Engineer: Which surface of the target, the sulfurtransferase TusC from Oceanospirillaceae, does this 91-residue minibinder cover?

Analyst: Two neighbouring features: the exposed edge of the target's last strand, and a helix face that mixes greasy and acidic residues. The binder's first strand pairs with that edge, and its third helix lies over the helix face. Both the structures and the verdicts here are computed, not measured: each change is judged on a predicted complex and how favorable its interface looks.

Engineer: These are the starting sequences.

Target: MKKNILVIMRSAPYGTSSARDAIDFILTASAYDQEIRVLFIEDGIFQLLSQQKPTQDKQKRIASLISAFEMYDIEHVYFDRVSANERNLEEQQLLDCAKPADQKDIAELINLADTVLSF

Starting binder: RQEVEFGEGGLILSFVYEDGSVASALVDEATLEITAPDELEYELNSSSGDIAADARERFRFFIRTAKRYLRETGSFKMAVNYAIIETTIPF

Co-folded model of the target and the binder:
């Protein structure tokens, strides 16, 4: 039976290794045929910026890795609409693989999960 | 449900039960030893004895699994990731 794993991305793409650590987990769990859902909240929204200025290789690699989730059949990718609004970010500024989620959607994601990881 | 929060030098592992009970412990990255905060131990001790016993067994299982993968891979990150995946069990 597939296990439902929700990965919550709270950290900006720079300054720590949290974003890369989360992506490594996501790809590992996907390789072991787990049902992966990804939710970007708080500063994690910045990982989704499609027009990031590549001042550091780490920042560019993060966005590229997230764009590749489709190739691993990771299609359940969401961002918190409130977090994006608080940061004055519009949906068109974000990678198109991520769909907006309201509070009710987020509650459903958490309720479906057998494991919730927060990075 | 199992919950994991990664932090500097370790992670917080929690089990959330249907009645709202939560059992949490800090897992030290360098030793893979468990330390529970006093407040969360109080919540666990206030729950039914069956829940407390289940939580302790799940913590022990996670640590044993992580230590096994650490021996096999030599990598804390891989060991923890594999342990999270293997110990994910619906409640």
């Amino acid at each position: 039976m597939k296990k439902n794993i929700l990965v919550i991305m709270r950290s900006a793409p720079y300054g720590t290794s949290s974003a890369r650590d989360a992506i490594d987990f996501i790809l590992t769990a996907s390789a072991y045929d787990q049902e992966i859902r990804v939710l970007f909240i708080e500063d994690g929204i910045f990982q989704l910026l499609s027009q990031q200025k590549p001042t550091q290789d780490k920042q560019k690699r993060i966005a590229s890795l997230i764009s590749a989730f489709e190739m691993y059949d990771i299609e359940h990718v969401y961002f918190d609409r409130v977090s994006a609004n608080e940061r004055n970010l519009e949906e068109q500024q974000l990678l198109d693989c991520a769909k907006p989620a309201d509070q009710k959607d987020i509650a459903e994601l958490i309720n479906l999960a057998d494991t919730v990881l927060s990075f | 449900r199992q919950e994991v929060e990664f932090g500097e030098g370790g992670l917080i592992l929690s089990f959330v039960y249907e009645d709202g009970s939560v059992a949490s412990a800090l897992v030290d990255e360098a030793t893979l030893e468990i330390t529970a905060p006093d407040e969360l131990e109080y919540e666990l001790n206030s729950s039914s004895g069956d829940i407390a016993a289940d939580a302790r067994e799940r913590f022990r299982f996670f640590i044993r699994t992580a230590k096994r993968y650490l021996r096999e891979t030599g990598s804390f990150k891989m060991a923890v990731n594999y342990a999270i995946i293997e110990t994910t069990i619906p409640f």

Engineer: The first round makes three changes to the binder: p.Glu3Lys and p.Glu5Gln on strand 1, and p.Ile85Val on helix 3. What happens?

Analyst: The design is far less likely to bind, by the model, so the incumbent stays. Before the changes, Ile85 packs against the target's Phe25, Thr28 and Ala29, while Glu3 and Glu5 only brush Val116 and Ser118. Afterwards the model finds no reliable placement, so no new contacts can be read. Valine is smaller and may fill the pocket less well, but the three changes can't be separated.

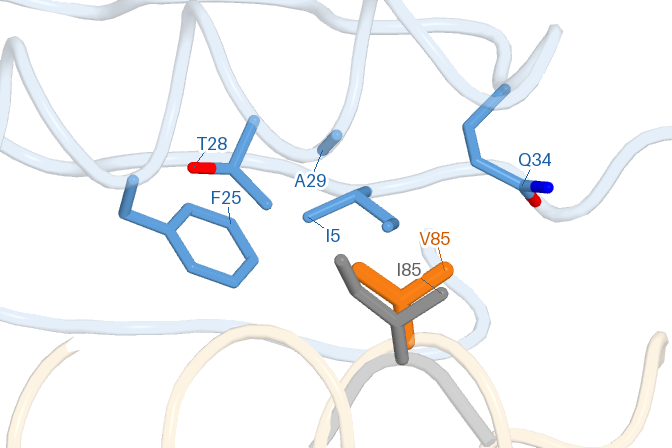
Close-up of p.Ile85Val, with the old side chain gray, the new one orange, and the target's Ile5, Phe25, Thr28, Ala29 and Gln34 blue. The close-ups each come from a single predicted structure, whose polar contacts are dashed; the text goes by what most predictions agree on, which may be fewer bonds.

Engineer: Next, from the same incumbent, p.Phe6Ile on strand 1 and p.Asn81Glu on helix 3?

Analyst: By the model, this version is about as likely to bind as the incumbent, which is kept. Ile6 still packs on the target's Leu117 and Phe119 and keeps the backbone pairing with Ser118; Glu81 still rests on Phe25. Binder Lys77 gains a salt bridge with Asp24, while Tyr82 and Ile85 lose Thr28. Isoleucine is also greasy, which probably explains why it can stand in for phenylalanine.

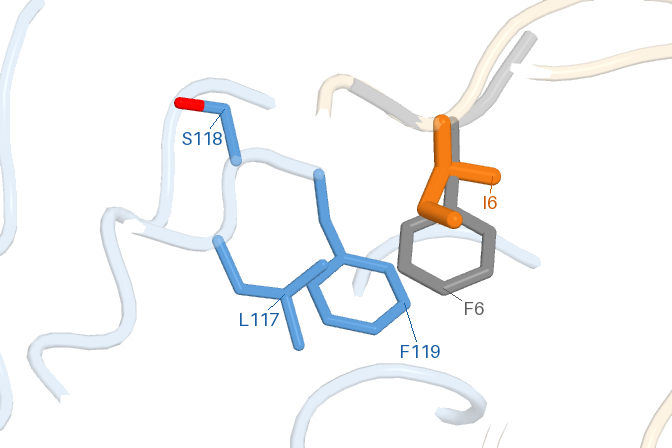
Close-up of p.Phe6Ile, with the target's Leu117, Ser118 and Phe119.

Engineer: This round has a single change, p.Glu3Gly, on the strand that pairs with the target's edge.

Analyst: It is less likely to bind, by the model, and the incumbent holds. Glu3 has only a light contact with the target's Val116, so little direct contact is at stake, yet the predicted placement becomes unreliable. Glycine is flexible and tends to suit strands poorly, which may loosen the pairing segment.

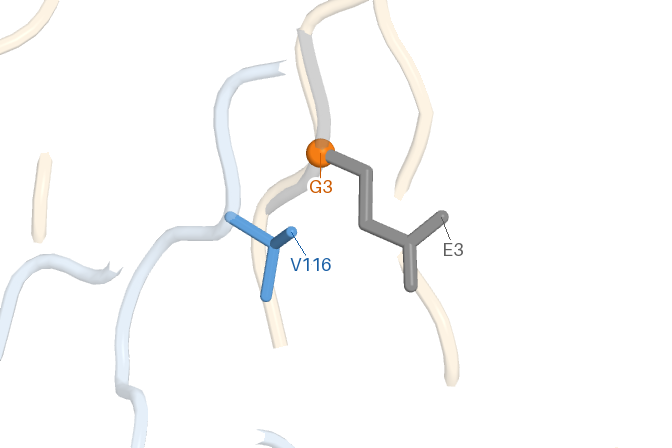
Close-up of p.Glu3Gly, with the target's Val116.

Engineer: Then p.Glu3Met and p.Val4Ser on strand 1, with p.Tyr82Pro on helix 3?

Analyst: Far less likely to bind, by the model; the incumbent is unchanged. Val4 starts with backbone bonds to the target's Val116 and Ser118, and Tyr82 packs on Thr28. No dependable pose survives to show what replaces them. Proline commonly disrupts helices, so it is a plausible contributor, but the round doesn't isolate it.

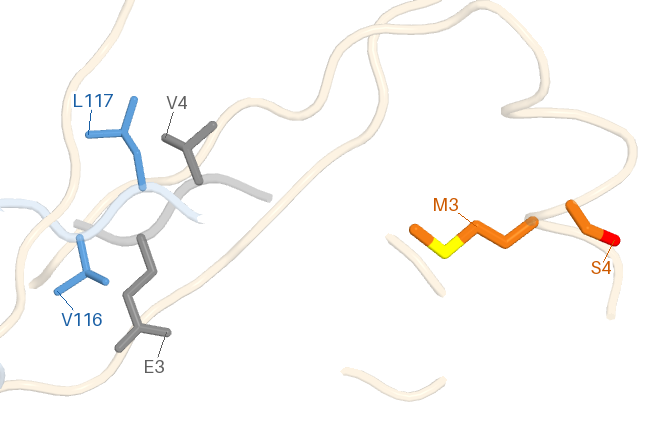
Close-up of p.Val4Ser and p.Glu3Met, the variant laid onto the earlier design's pose, with the target's Val116 and Leu117.

Engineer: Now p.Ile85Asp alone, in the middle of helix 3's contact face.

Analyst: By the model, this one change makes the binder far less likely to bind, and the incumbent remains. Ile85 sits against Phe25, Thr28 and Ala29 of the target. Aspartate is shorter and charged, so it probably pays a price for sitting in that greasy spot and returns little packing. The model can no longer place the binder with confidence.

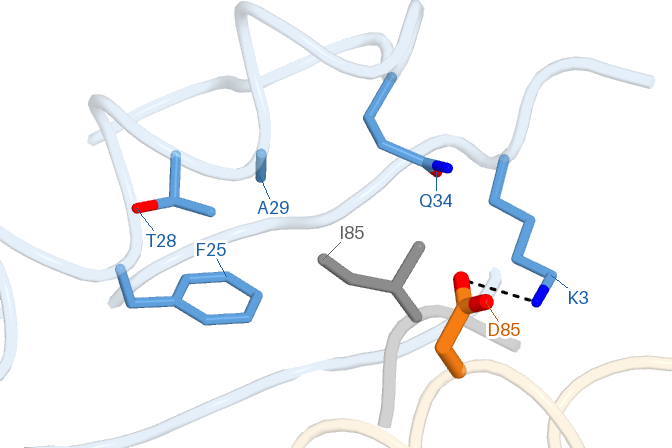
Close-up of p.Ile85Asp, with the target's Lys3, Phe25, Thr28, Ala29 and Gln34.

Engineer: Three changes again: p.Gln2Trp and p.Glu5Gln on strand 1, and p.Lys77Leu on helix 3.

Analyst: The result is far less likely to bind, by the model, so nothing is carried forward. Gln2 had been pairing through its backbone with the target's Asp114 and Val116 and packing on Thr115. Lys77 had a salt bridge with Asp21. Leucine cannot supply that charge, which is one likely cost, though the bulky tryptophan or the loss of Glu5 could matter as much.

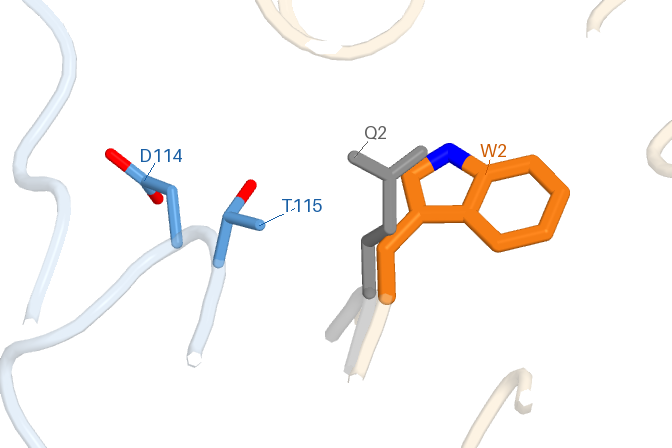
Close-up of p.Gln2Trp, with the target's Asp114 and Thr115.

Engineer: What about p.Met78Arg and p.Pro90Arg, both on helix 3 but neither steadily touching the target?

Analyst: The pair is far more likely to bind, by the model, and becomes the incumbent. Neither arginine makes a steady contact of its own. Elsewhere, the side chain of binder Arg1 now bonds to the backbone of the target's Ile110, Ile85 reaches Tyr32, and Thr88 reaches Ile5. Those gains accompany the improvement, but the contacts don't show how the arginines bring it about, or which one matters.

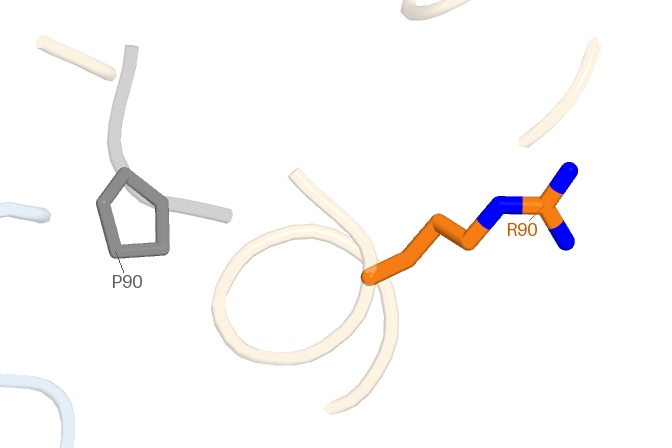
Close-up of p.Pro90Arg, the old binder laid onto the new pose, with no target residue close enough to be drawn.

Engineer: On that new incumbent, p.Tyr69His on helix 2 and p.Lys77Val on helix 3?

Analyst: Less likely to bind, by the model, so both changes are dropped. Val77 has no steady contact, where Lys77 packed on the target's Asp21 and held it with a salt bridge. His69 also gives up a faint touch on Tyr32, although binder Glu86 gains a hydrogen bond to that tyrosine. The lost charge pairing is a likely part of the cost, but the changes came together.

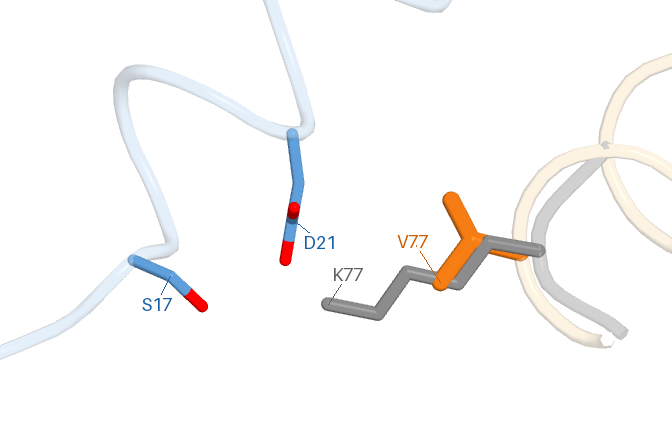
Close-up of p.Lys77Val, with the target's Ser17 and Asp21.

Engineer: At the start of strand 1, p.Arg1Met and p.Gln2Met, plus p.Ser47Ala in a loop away from the target?

Analyst: This version is more likely to bind, by the model, and takes over as the incumbent. Met1 gives up Arg1's bond to Ile110 for light contacts along the target's edge. Met2 loses a hydrogen bond to Thr115 but keeps packing on it, and keeps the backbone pairing with Asp114 and Val116. Lys77 gains a hydrogen bond to Ser17. Greasy side chains may suit this end of the strand, though no single change earns the credit.

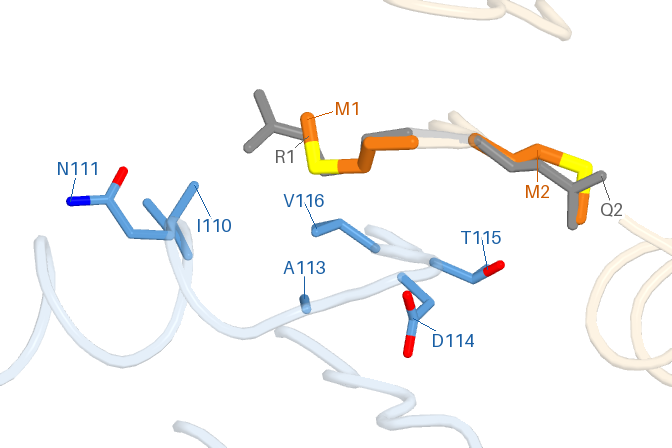
Close-up of p.Arg1Met and p.Gln2Met, with the target's Ile110, Asn111, Ala113, Asp114, Thr115 and Val116.

Engineer: Larger side chains next: p.Val4Leu on strand 1 and p.Thr88Trp on helix 3.

Analyst: Far less likely to bind, by the model; the incumbent stands. Thr88 is a small residue packed among the target's Lys3, Ile5 and Thr115, with a hydrogen bond to Thr115. Val4 pairs with the edge strand and packs on Leu117. Tryptophan is much larger than threonine and may not fit, but leucine changed at the same time and the pose is lost.

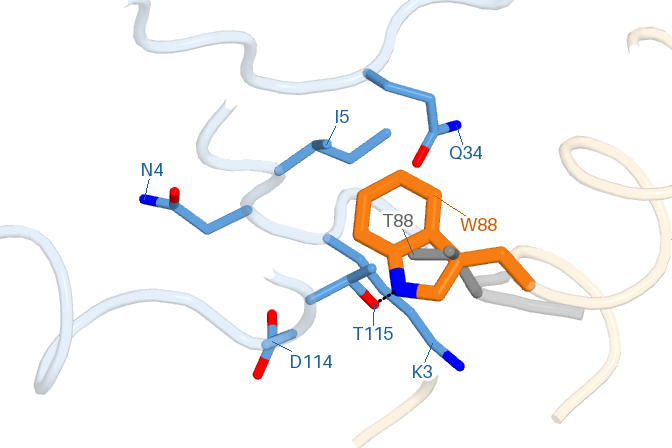
Close-up of p.Thr88Trp, with the target's Lys3, Asn4, Ile5, Gln34, Asp114 and Thr115.

Engineer: And p.Ile85Glu with p.Ile89Leu, both on helix 3?

Analyst: By the model, the pair is far less likely to bind, and the incumbent is retained. Ile85 now packs on Phe25, Thr28, Ala29 and Tyr32 of the target, and Ile89 on Tyr32 and Gln34. The likelier culprit is glutamate, which puts a charge where the greasy contact was; leucine is a milder swap, but it isn't tested alone.

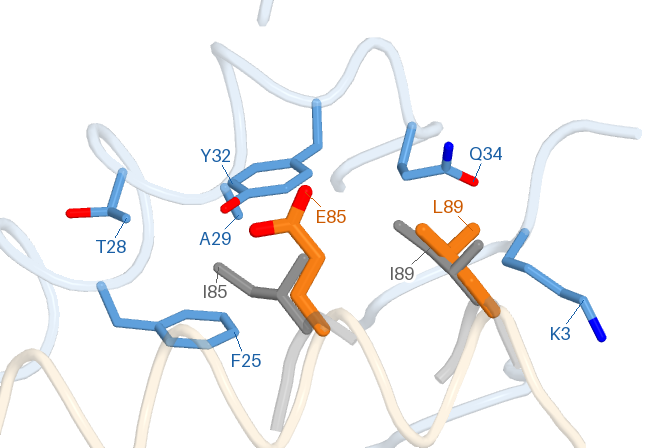
Close-up of p.Ile85Glu and p.Ile89Leu, the variant laid onto the earlier design's pose, with the target's Lys3, Phe25, Thr28, Ala29, Tyr32 and Gln34.

Engineer: This round pairs p.Tyr82Arg, on helix 3, with two changes off the interface, p.Leu26Phe and p.Leu44Ser.

Analyst: The model sees no real difference in how likely it is to bind, so the incumbent is kept. Arg82 still packs on the target's Thr28 but loses Tyr32. Arginine's long side chain can plausibly preserve part of tyrosine's contact. Positions 26 and 44 make no steady contact before or after.

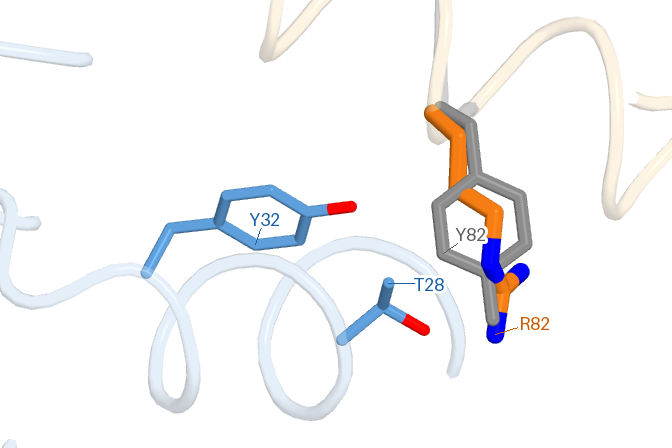
Close-up of p.Tyr82Arg, with the target's Thr28 and Tyr32.

Engineer: Back to strand 1 with p.Val4Ser, joined by p.Ile89Tyr on helix 3.

Analyst: Far less likely to bind, by the model, and neither change is kept. Ser4 holds its backbone bonds to Val116 and Ser118 but no longer packs on the target's Leu117, and Phe6 loses Leu117 too. Tyr89 gives up packing on Tyr32 and Gln34 for light touches. A new salt bridge from binder Glu5 to the target's Arg10 doesn't make up for this. Serine is small and polar, so lost greasy packing is a reasonable partial explanation.

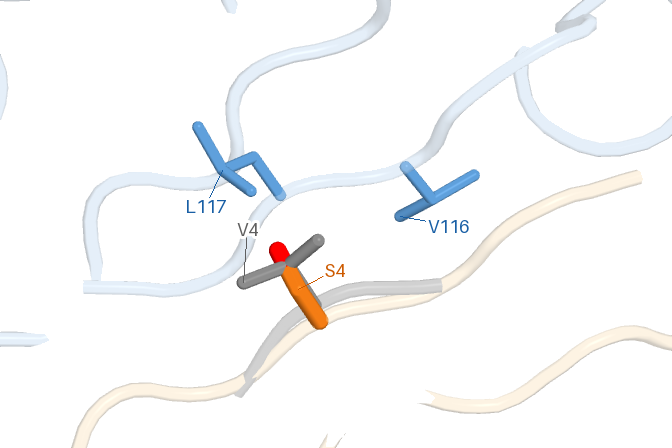
Close-up of p.Val4Ser, with the target's Val116 and Leu117.

Engineer: Does p.Ile85Asp fare differently on this incumbent, alongside p.Tyr69Trp on helix 2?

Analyst: No: it is again far less likely to bind, by the model, and the incumbent stays. The binder loses its dependable placement, as it did when p.Ile85Asp was made alone. A charge against Phe25 and Ala29 remains the likely problem. Tyr69 only grazes the target's Tyr32, and what tryptophan does there stays unresolved.

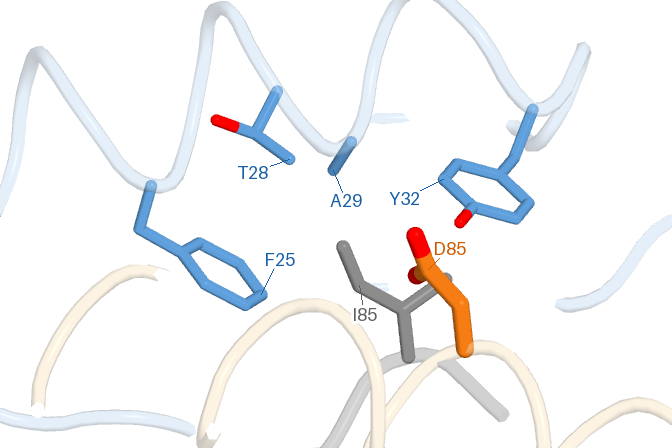
Close-up of p.Ile85Asp, the variant laid onto the earlier design's pose, with the target's Phe25, Thr28, Ala29 and Tyr32.

Engineer: Three changes now: p.Met2Gln on strand 1, with p.Asn81Thr and p.Ile84Thr on helix 3.

Analyst: The model rates this far less likely to bind, leaving the incumbent in place. Gln2 keeps its backbone pairing with the target's Val116 but loses Asp114 and the packing on Thr115. Thr84 still touches Phe25 and Leu117, Thr81 adds Thr28 to Phe25, and Phe6 lets go of Leu117. Trading greasy residues for polar ones at 2 and 84 may weaken the packing, but the shares can't be divided.

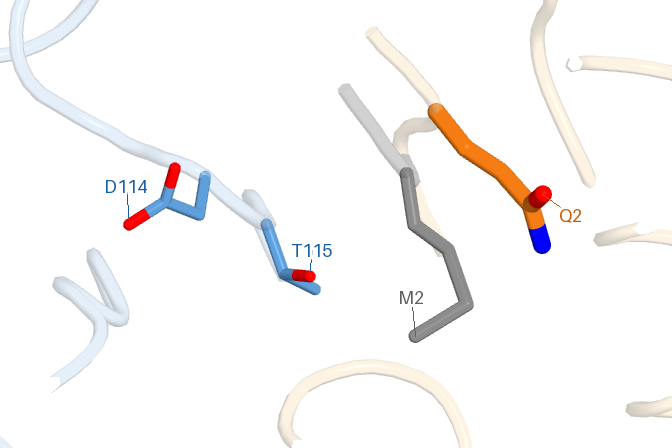
Close-up of p.Met2Gln, with the target's Asp114 and Thr115.

Engineer: Finally, p.Ile34Asn alone, on helix 1 and away from the target?

Analyst: It is more likely to bind, by the model, and becomes the incumbent. Position 34 has no steady target contact with either residue, so the contacts don't explain the gain.

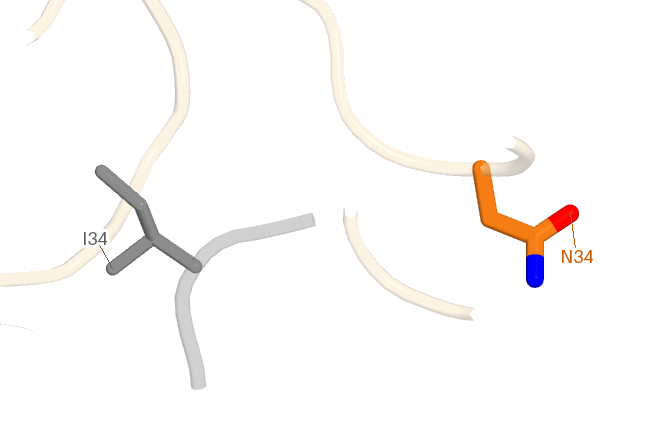
Close-up of p.Ile34Asn, the old binder laid onto the new pose, with no target residue close enough to be drawn.

Engineer: So which design finishes best?

Analyst: The one carrying p.Arg1Met, p.Gln2Met, p.Ile34Asn, p.Ser47Ala, p.Met78Arg and p.Pro90Arg. It is far more likely to bind than the start, by the model.

Final binder: MMEVEFGEGGLILSFVYEDGSVASALVDEATLENTAPDELEYELNSASGDIAADARERFRFFIRTAKRYLRETGSFKRAVNYAIIETTIRF

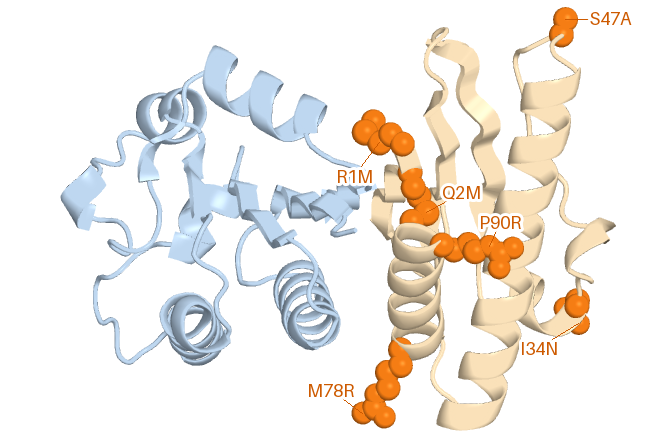
The whole final complex, target pale blue and binder pale orange, with the side chains that differ from the start as orange spheres.

Engineer: What does this target want from a binder?

Analyst: The predictions favor a strand paired with the target's edge at Asp114, Val116 and Ser118, with greasy side chains beside it. Methionine at 2 and valine at 4 look suitable, and position 6 accepts phenylalanine or isoleucine. On helix 3, keep isoleucine at 85: aspartate fails there even alone, and glutamate fares no better in company. Isoleucines at 84 and 89 also pack well, though their replacements were never tested alone. Lysine at 77 suits Asp21, and both greasy replacements came in losing combinations. A small threonine at 88 fits its contacts; tryptophan is a risk. Positions 81 and 82 look more tolerant, but proline at 82 is best avoided. Avoid glycine at 3, too. Lastly, don't ignore residues off the interface: arginines at 78 and 90, together, and asparagine at 34 are favored for reasons the contacts leave open.